The target is glutaredoxin from Pseudomonadota.

Target sequence: MSNIIIYTSTFCPYCTMAKRLLDKKGAVYSEINVDAEPGLRQEMVLKTKRRTVPQIYIGDFHVGGFDDLYALEQQSRLDPLLTS

Starting nanobody, numbered sequentially along the chain: EVQLVESGGGLVQPGGSLTLSCAASGFTFSDAIMAWYRQAPGKKRELVAYIDIFRDTDYMDSVKGRFTISRDNAKNSVYLQMNSLRAEDTAVYYCAKIEEGADLEDPDEIKYWGQGTLVTVSS

Here is the predicted structure of the unmutated complex.
């Protein structure tokens, strides 16, 4: 099972949709809410080179945001990634 | 190019109803969160309601139970049904396309707006 991480913020409808998709797949993921502690957004930016949430990793693979995650699902590429 | 065109505003008496429409073009409508905002004279633009791509919705407290947001992906349109209108609902209403990463509570982060449609609730 790949380690899944999702970066979120407190009021983020796109983050909610990403989590719902992962939940429907039965995926287990760690959520890092960048609003929970000072500096978490900066840490996300340094790792991802992105300022926006959501940001999703499956193992070492940076999926991107919700649009990237959903595109994988529409292409039937998400399930193989979740089980590798 | 993203275009959003609102319609349906007008003058209505307190307790009345209006349906606002927003015709969208220039993007894949079914993949975007859509929202209605409003701006009363002298006030900041504020979020009224949004609808996501799975049709889940949320509303500001003062309009909950009175307003309904909906979407028709076949017509690339989003609607706001406004019932039991009150004087404090008087505002210019704006359709917005919500970009991934934008803070919906901060209008300065919203890139795509319609021209607005005026709703006046008066006796």
């Amino acid at each position: 099972m790949s380690n899944i991480i999702i970066y979120t913020s407190t009021f983020c409808p796109y983050c909610t949709m990403a989590k719902r998709l992962l939940d429907k797949k039965g995926a287990v993921y760690s959520e890092i809410n960048v609003d929970a502690e000072p500096g978490l957004r900066q840490e996300m930016v340094l790792k991802t080179k992105r300022r926006t949430v959501p940001q999703i990793y499956i193992g070492d693979f940076h999926v991107g945001g919700f649009d990237d995650l959903y595109a994988l699902e529409q292409q039937s590429r998400l399930d193989p990634l979740l089980t590798s | 190019e993203v275009q959003l065109v609102e319609s349906g505003g007008g003058l209505v008496q307190p307790g009345g109803s209006l349906t606002l429409s927003c015709a969208a073009s220039g993007f894949t409508f079914s993949d975007a969160i859509m929202a209605w905002y409003r701006q009363a004279p002298g006030k900041k633009r504020e979020l009224v309601a949004y609808i996501d791509i799975f049709r889940d919705t949320d509303y500001m407290d003062s309009v909950k139970g009175r307003f309904t947001i909906s979407r028709d992906n076949a017509k690339n349109s989003v609607y706001l049904q406004m019932n039991s209108l009150r004087a404090e609902d008087t505002a210019v209403y704006y359709c917005a396309k919500i970009e991934e990463g934008a803070d919906l509570e901060d209008p300065d982060e919203i890139k795509y707006w319609g021209q607005g449609t005026l709703v006046t609730v008066s006796s």

Every structure and binding outcome described here comes from computation rather than experiment.

## Candidate 1

What happens if the binder takes D56->S in CDR2 and E100->D in CDR3? Predicted binding is much weaker. In the parent sequence, D56 forms a salt bridge with target R20, while E100 lies against target Y14, P54 and F66 and hydrogen-bonds to the backbone of F66 and D67. Shorter side chains may fall short of these partners, but the new complex cannot be modelled reliably.

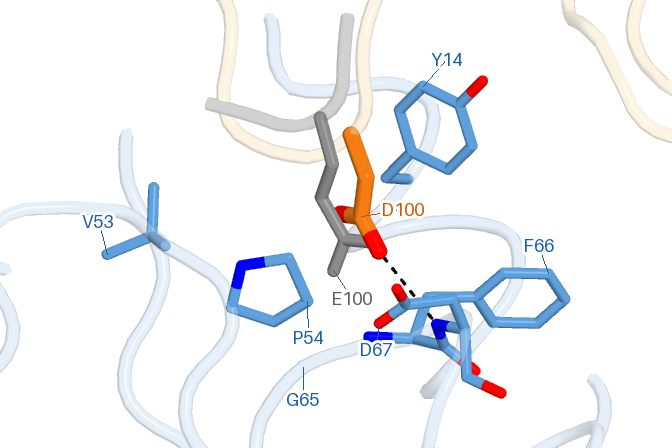
E100->D near target Y14, F66 and D67, with the old side chain gray, the new one orange and target residues blue. Dashes in these pictures mark polar contacts in a single prediction; the text goes by what most predictions agree on, which may be fewer bonds.

## Candidate 2

How does the binder fare with two methionines, D52->M in CDR2 and E100->M? They make predicted binding far weaker. The original D52 touches target M17, and methionine at 100 has no carboxylate to offer the target backbone. With no dependable model of the complex, neither replacement can be singled out.

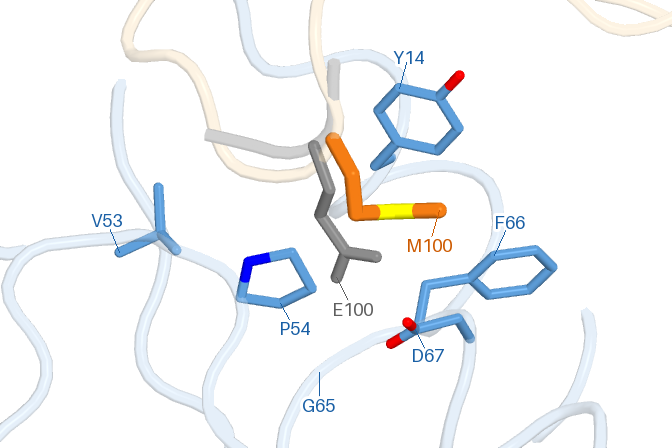
E100->M beside target Y14, P54 and F66.

## Candidate 3

What about D52->V and F54->G, both in CDR2? Predicted binding becomes much weaker. The binder's F54 normally rests against target M17, R20 and F66. Glycine removes that ring and may loosen the loop, though valine could also contribute, and the binder's placement is uncertain.

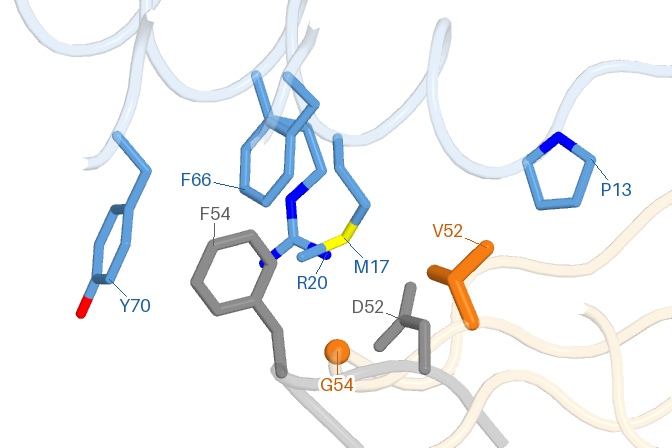
F54->G and D52->V near target M17, R20 and F66.

## Candidate 4

What does E100->V do by itself? It leaves predicted binding far weaker. No trustworthy arrangement emerges, but short, nonpolar valine cannot reproduce glutamate's hydrogen bonds to the backbone of target F66 and D67, a plausible cause.

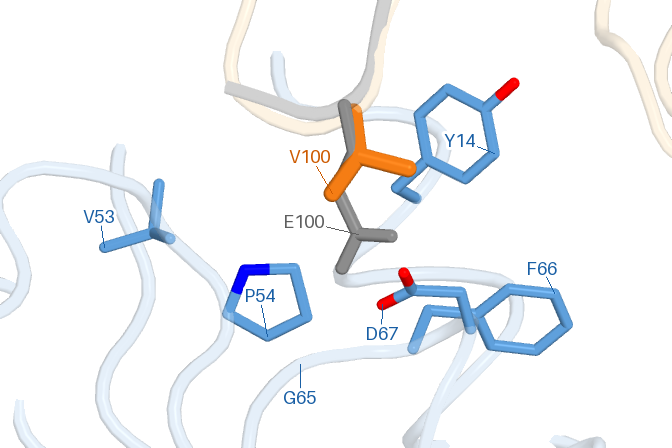
E100->V with target Y14, F66 and D67.

## Candidate 5

Suppose Y50->T in CDR2 comes with E100->N: what follows? Much weaker predicted binding. Threonine lacks the ring that binder Y50 sets against target F11 and P13, and asparagine lacks glutamate's reach and charge. Either loss could matter, and the new contacts remain unresolved.

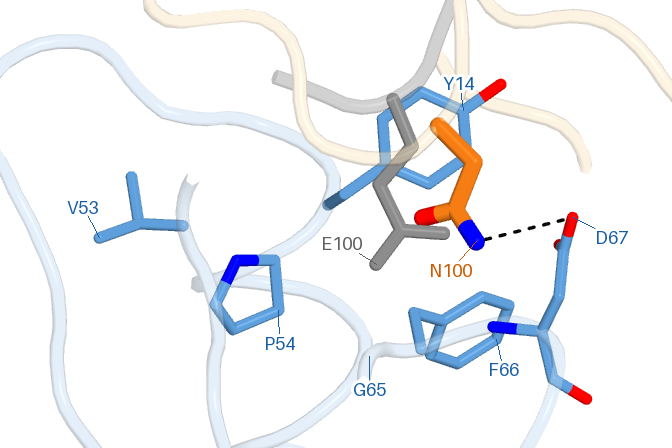
E100->N near target P54, F66 and D67.

## Candidate 6

Does one extra carbon, D52->E, matter? Yes, predicted binding is weaker. The charge is unchanged, so aspartate's compact shape may fit better beside target M17. Where the glutamate would sit is too uncertain to confirm this.

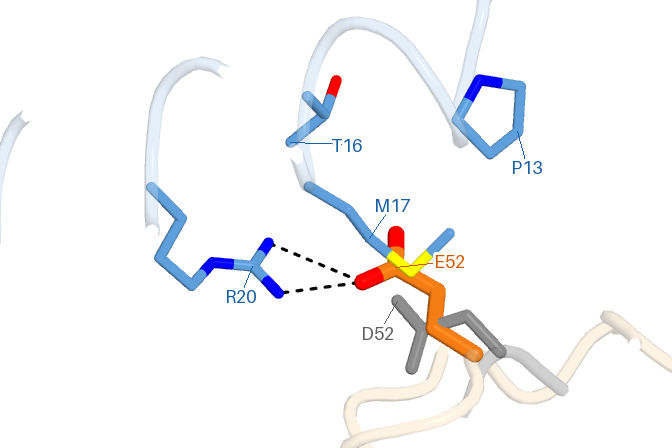
D52->E beside target M17 and R20.

## Candidate 7

And one carbon fewer, with E100->D alone? Predicted binding is weaker here too. Aspartate still touches target Y14 and stays near the like charge of D67, but loses P54, F66 and the backbone hydrogen bonds. Binder L104 also leaves target F11. Reach appears important, and the larger drop in candidate 1 suggests that D56->S carries its own cost.

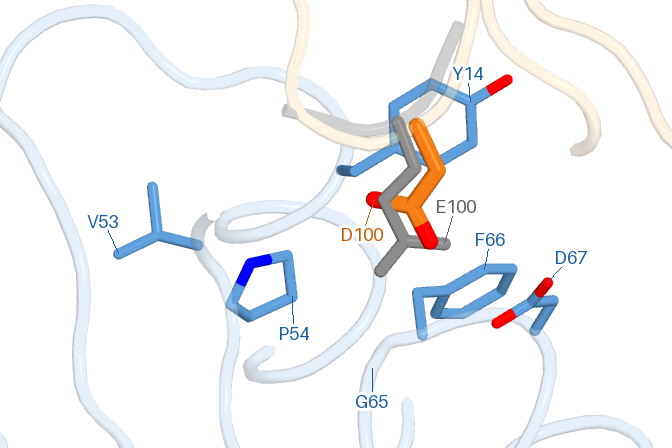
E100->D with target Y14, P54, F66 and D67.

## Candidate 8

Where do E100->Y and E105->V, both in CDR3, take the design? To far weaker predicted binding, with no reliably placed complex. Tyrosine may be too bulky where glutamate meets the target backbone, while valine alters a residue that touches target F11. Their effects cannot be separated.

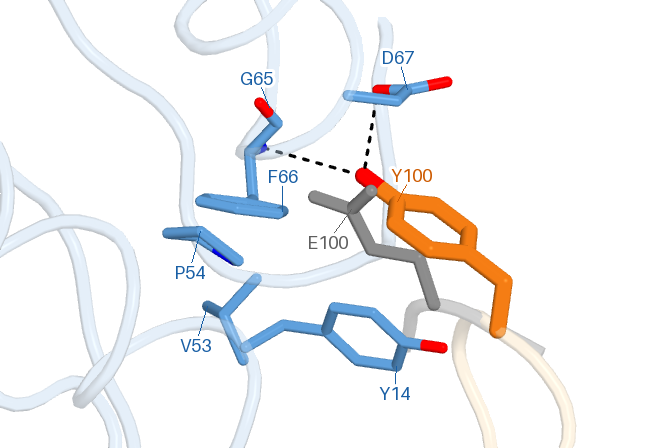
E100->Y near target Y14, G65 and F66.

## Candidate 9

What if an acid becomes its amide, D52->N? Predicted binding turns much weaker. Asparagine is about the same size, so the charge seems to matter, consistent with glutamate's milder penalty. The original contact with target M17 does not explain this, and the new geometry is uncertain.

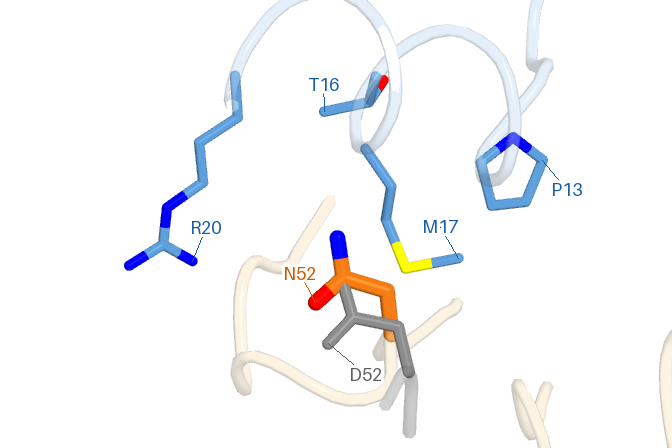
D52->N among target P13, T16, M17 and R20.

## Candidate 10

How does trading a ring for a charge, F54->E, turn out? The result is weaker predicted binding. Glutamate forms salt bridges with target R20 and K24, and binder D52 gains one with R20. However, position 54 loses target M17 and F66, binder I53 loses target F66 and Y70, and binder I33 loses its backbone hydrogen bond to target Y14. The added charge pairs apparently cannot repay the lost nonpolar contact.

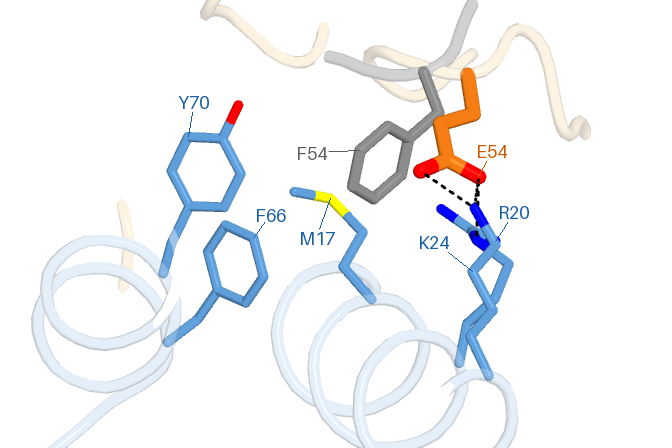
F54->E with target M17, R20, K24 and F66.

## Candidate 11

What comes of moving a side-chain branch, L104->I in CDR3? Predicted binding is stronger, and this becomes the parent sequence. Isoleucine keeps the contacts with target F11 and P13 and adds a hydrogen bond between its backbone and that of F11.

Binder G101 gains a similar bond with target V53, binder D103 meets target F11, and binder D56 settles against target R20, although binder Y50 loses F11. Branching nearer the backbone may favor a loop shape that fits the target more closely.

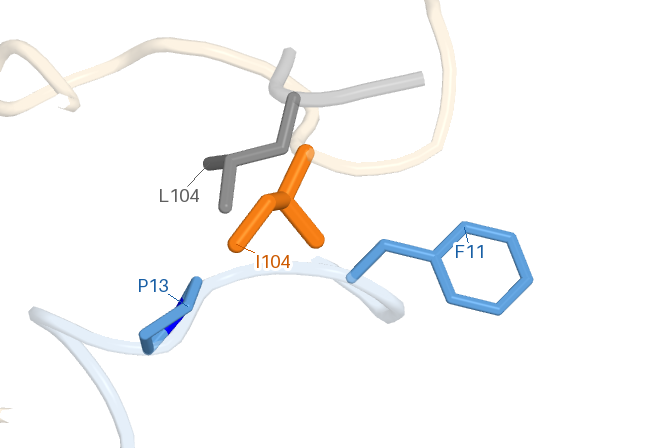
L104->I beside target F11 and P13.

## Candidate 12

Do two conservative replacements, D31->N in CDR1 and E105->D, change anything? They give weaker predicted binding than the new parent sequence. Position 31 only grazes target Y14 before and after, and position 105 still touches target F11, so the contacts do not explain the decline.

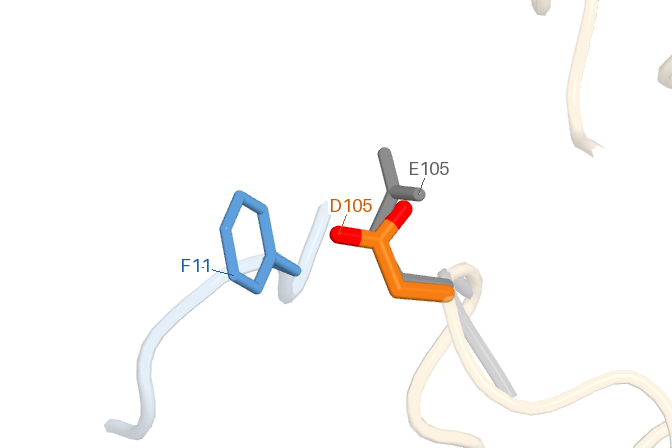
E105->D next to target F11.

## Candidate 13

What does a large ring in CDR2, D58->W, bring? Stronger predicted binding, so W58 joins I104 in the parent sequence. Aspartate has no lasting target contact here, whereas tryptophan reaches target F11, and binder L47 and Y50 regain contact with that ring. The contacts recently gained by binder D56, G101 and D103 disappear, but surrounding F11 with nonpolar side chains seems to outweigh them.

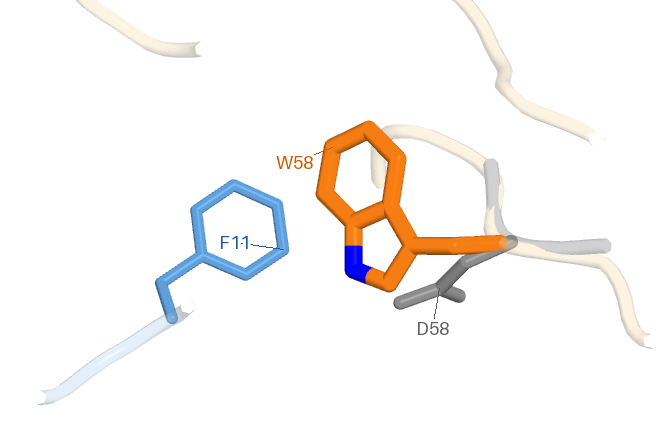
D58->W next to target F11.

## Candidate 14

How does the same ring do in CDR3, as E100->W? Predicted binding is far weaker. Tryptophan touches target Y14, F66 and D67, but gives up P54, G65 and the backbone hydrogen bonds. Those bonds appear to be worth more than relief from the like charge of target D67.

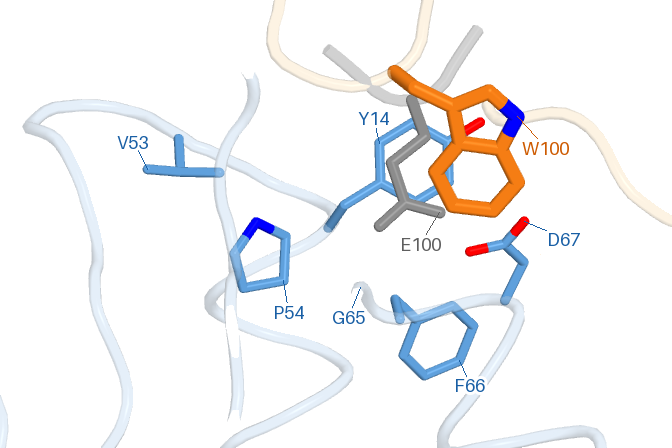
E100->W with target Y14, F66 and D67.

## Candidate 15

And what of I104->W? It makes predicted binding much weaker. Like isoleucine, tryptophan contacts target F11 and P13, and it even hydrogen-bonds to the F11 backbone, which I104 no longer does in the current parent sequence. The contacts leave the loss unexplained, though the extra bulk might strain the loop.

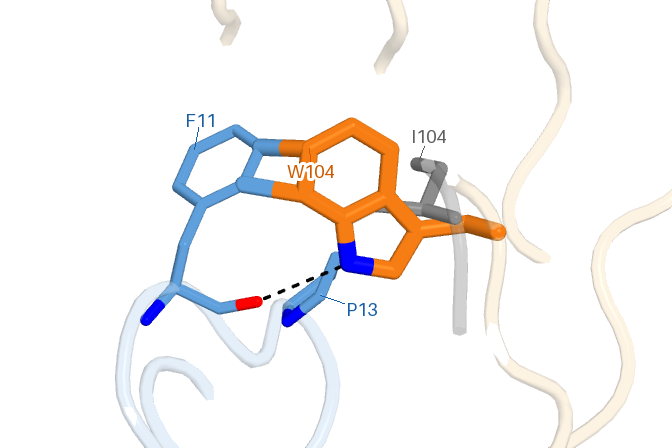
I104->W beside target F11 and P13.

## Candidate 16

What results from I33->L in CDR1 with E99->D in CDR3? Predicted binding is stronger, and both enter the parent sequence. Leucine covers target P13, Y14 and M17 as isoleucine does, while either acid at 99 only brushes target Y14. A subtly better fit is possible, but the contacts reveal no cause, and neither replacement can take the credit alone.

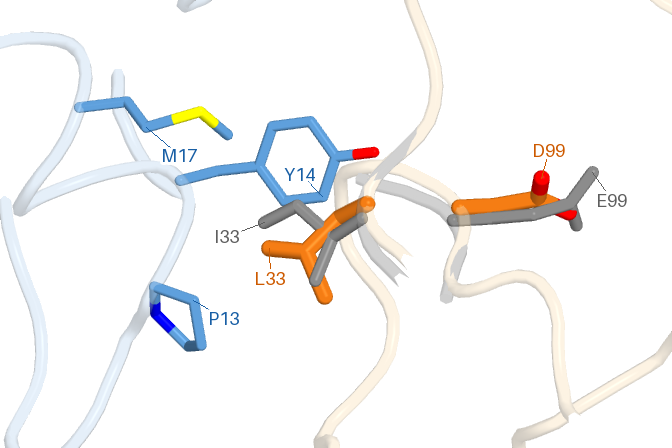
I33->L and E99->D near target P13, Y14 and M17.

## What the target wants

The best design is candidate 16, carrying I33->L, D58->W, E99->D and L104->I, with predicted binding far stronger than the starting nanobody's.

Final sequence: EVQLVESGGGLVQPGGSLTLSCAASGFTFSDALMAWYRQAPGKKRELVAYIDIFRDTWYMDSVKGRFTISRDNAKNSVYLQMNSLRAEDTAVYYCAKIDEGADIEDPDEIKYWGQGTLVTVSS

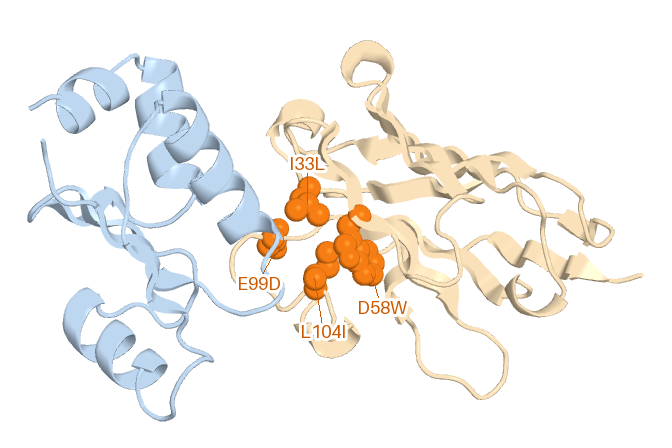
The final complex, with the target pale blue, the binder pale orange and side chains that differ from the start as orange spheres.

The predictions favor nonpolar cover for two target patches. Around target F11 and P13, binder L47, Y50, W58 and I104 supply it, with E105 alongside. A large ring suits position 58, while 104 does best with compact isoleucine and poorly with tryptophan. Across target M17, F66 and Y70, binder I53 and F54 supply the cover, and an acid at 54 is unfavorable despite its salt bridges. Binder L33, favored together with D99, spans target P13, Y14 and M17 between the patches.

The predictions also favor particular acids on the binder: glutamate at 100 to reach the backbone of target F66 and D67, aspartate at 52 beside target M17 and, less certainly, aspartate at 56 to pair with target R20. They argue against changing length or charge at 52 and 100, where every candidate with a replacement has weaker predicted binding.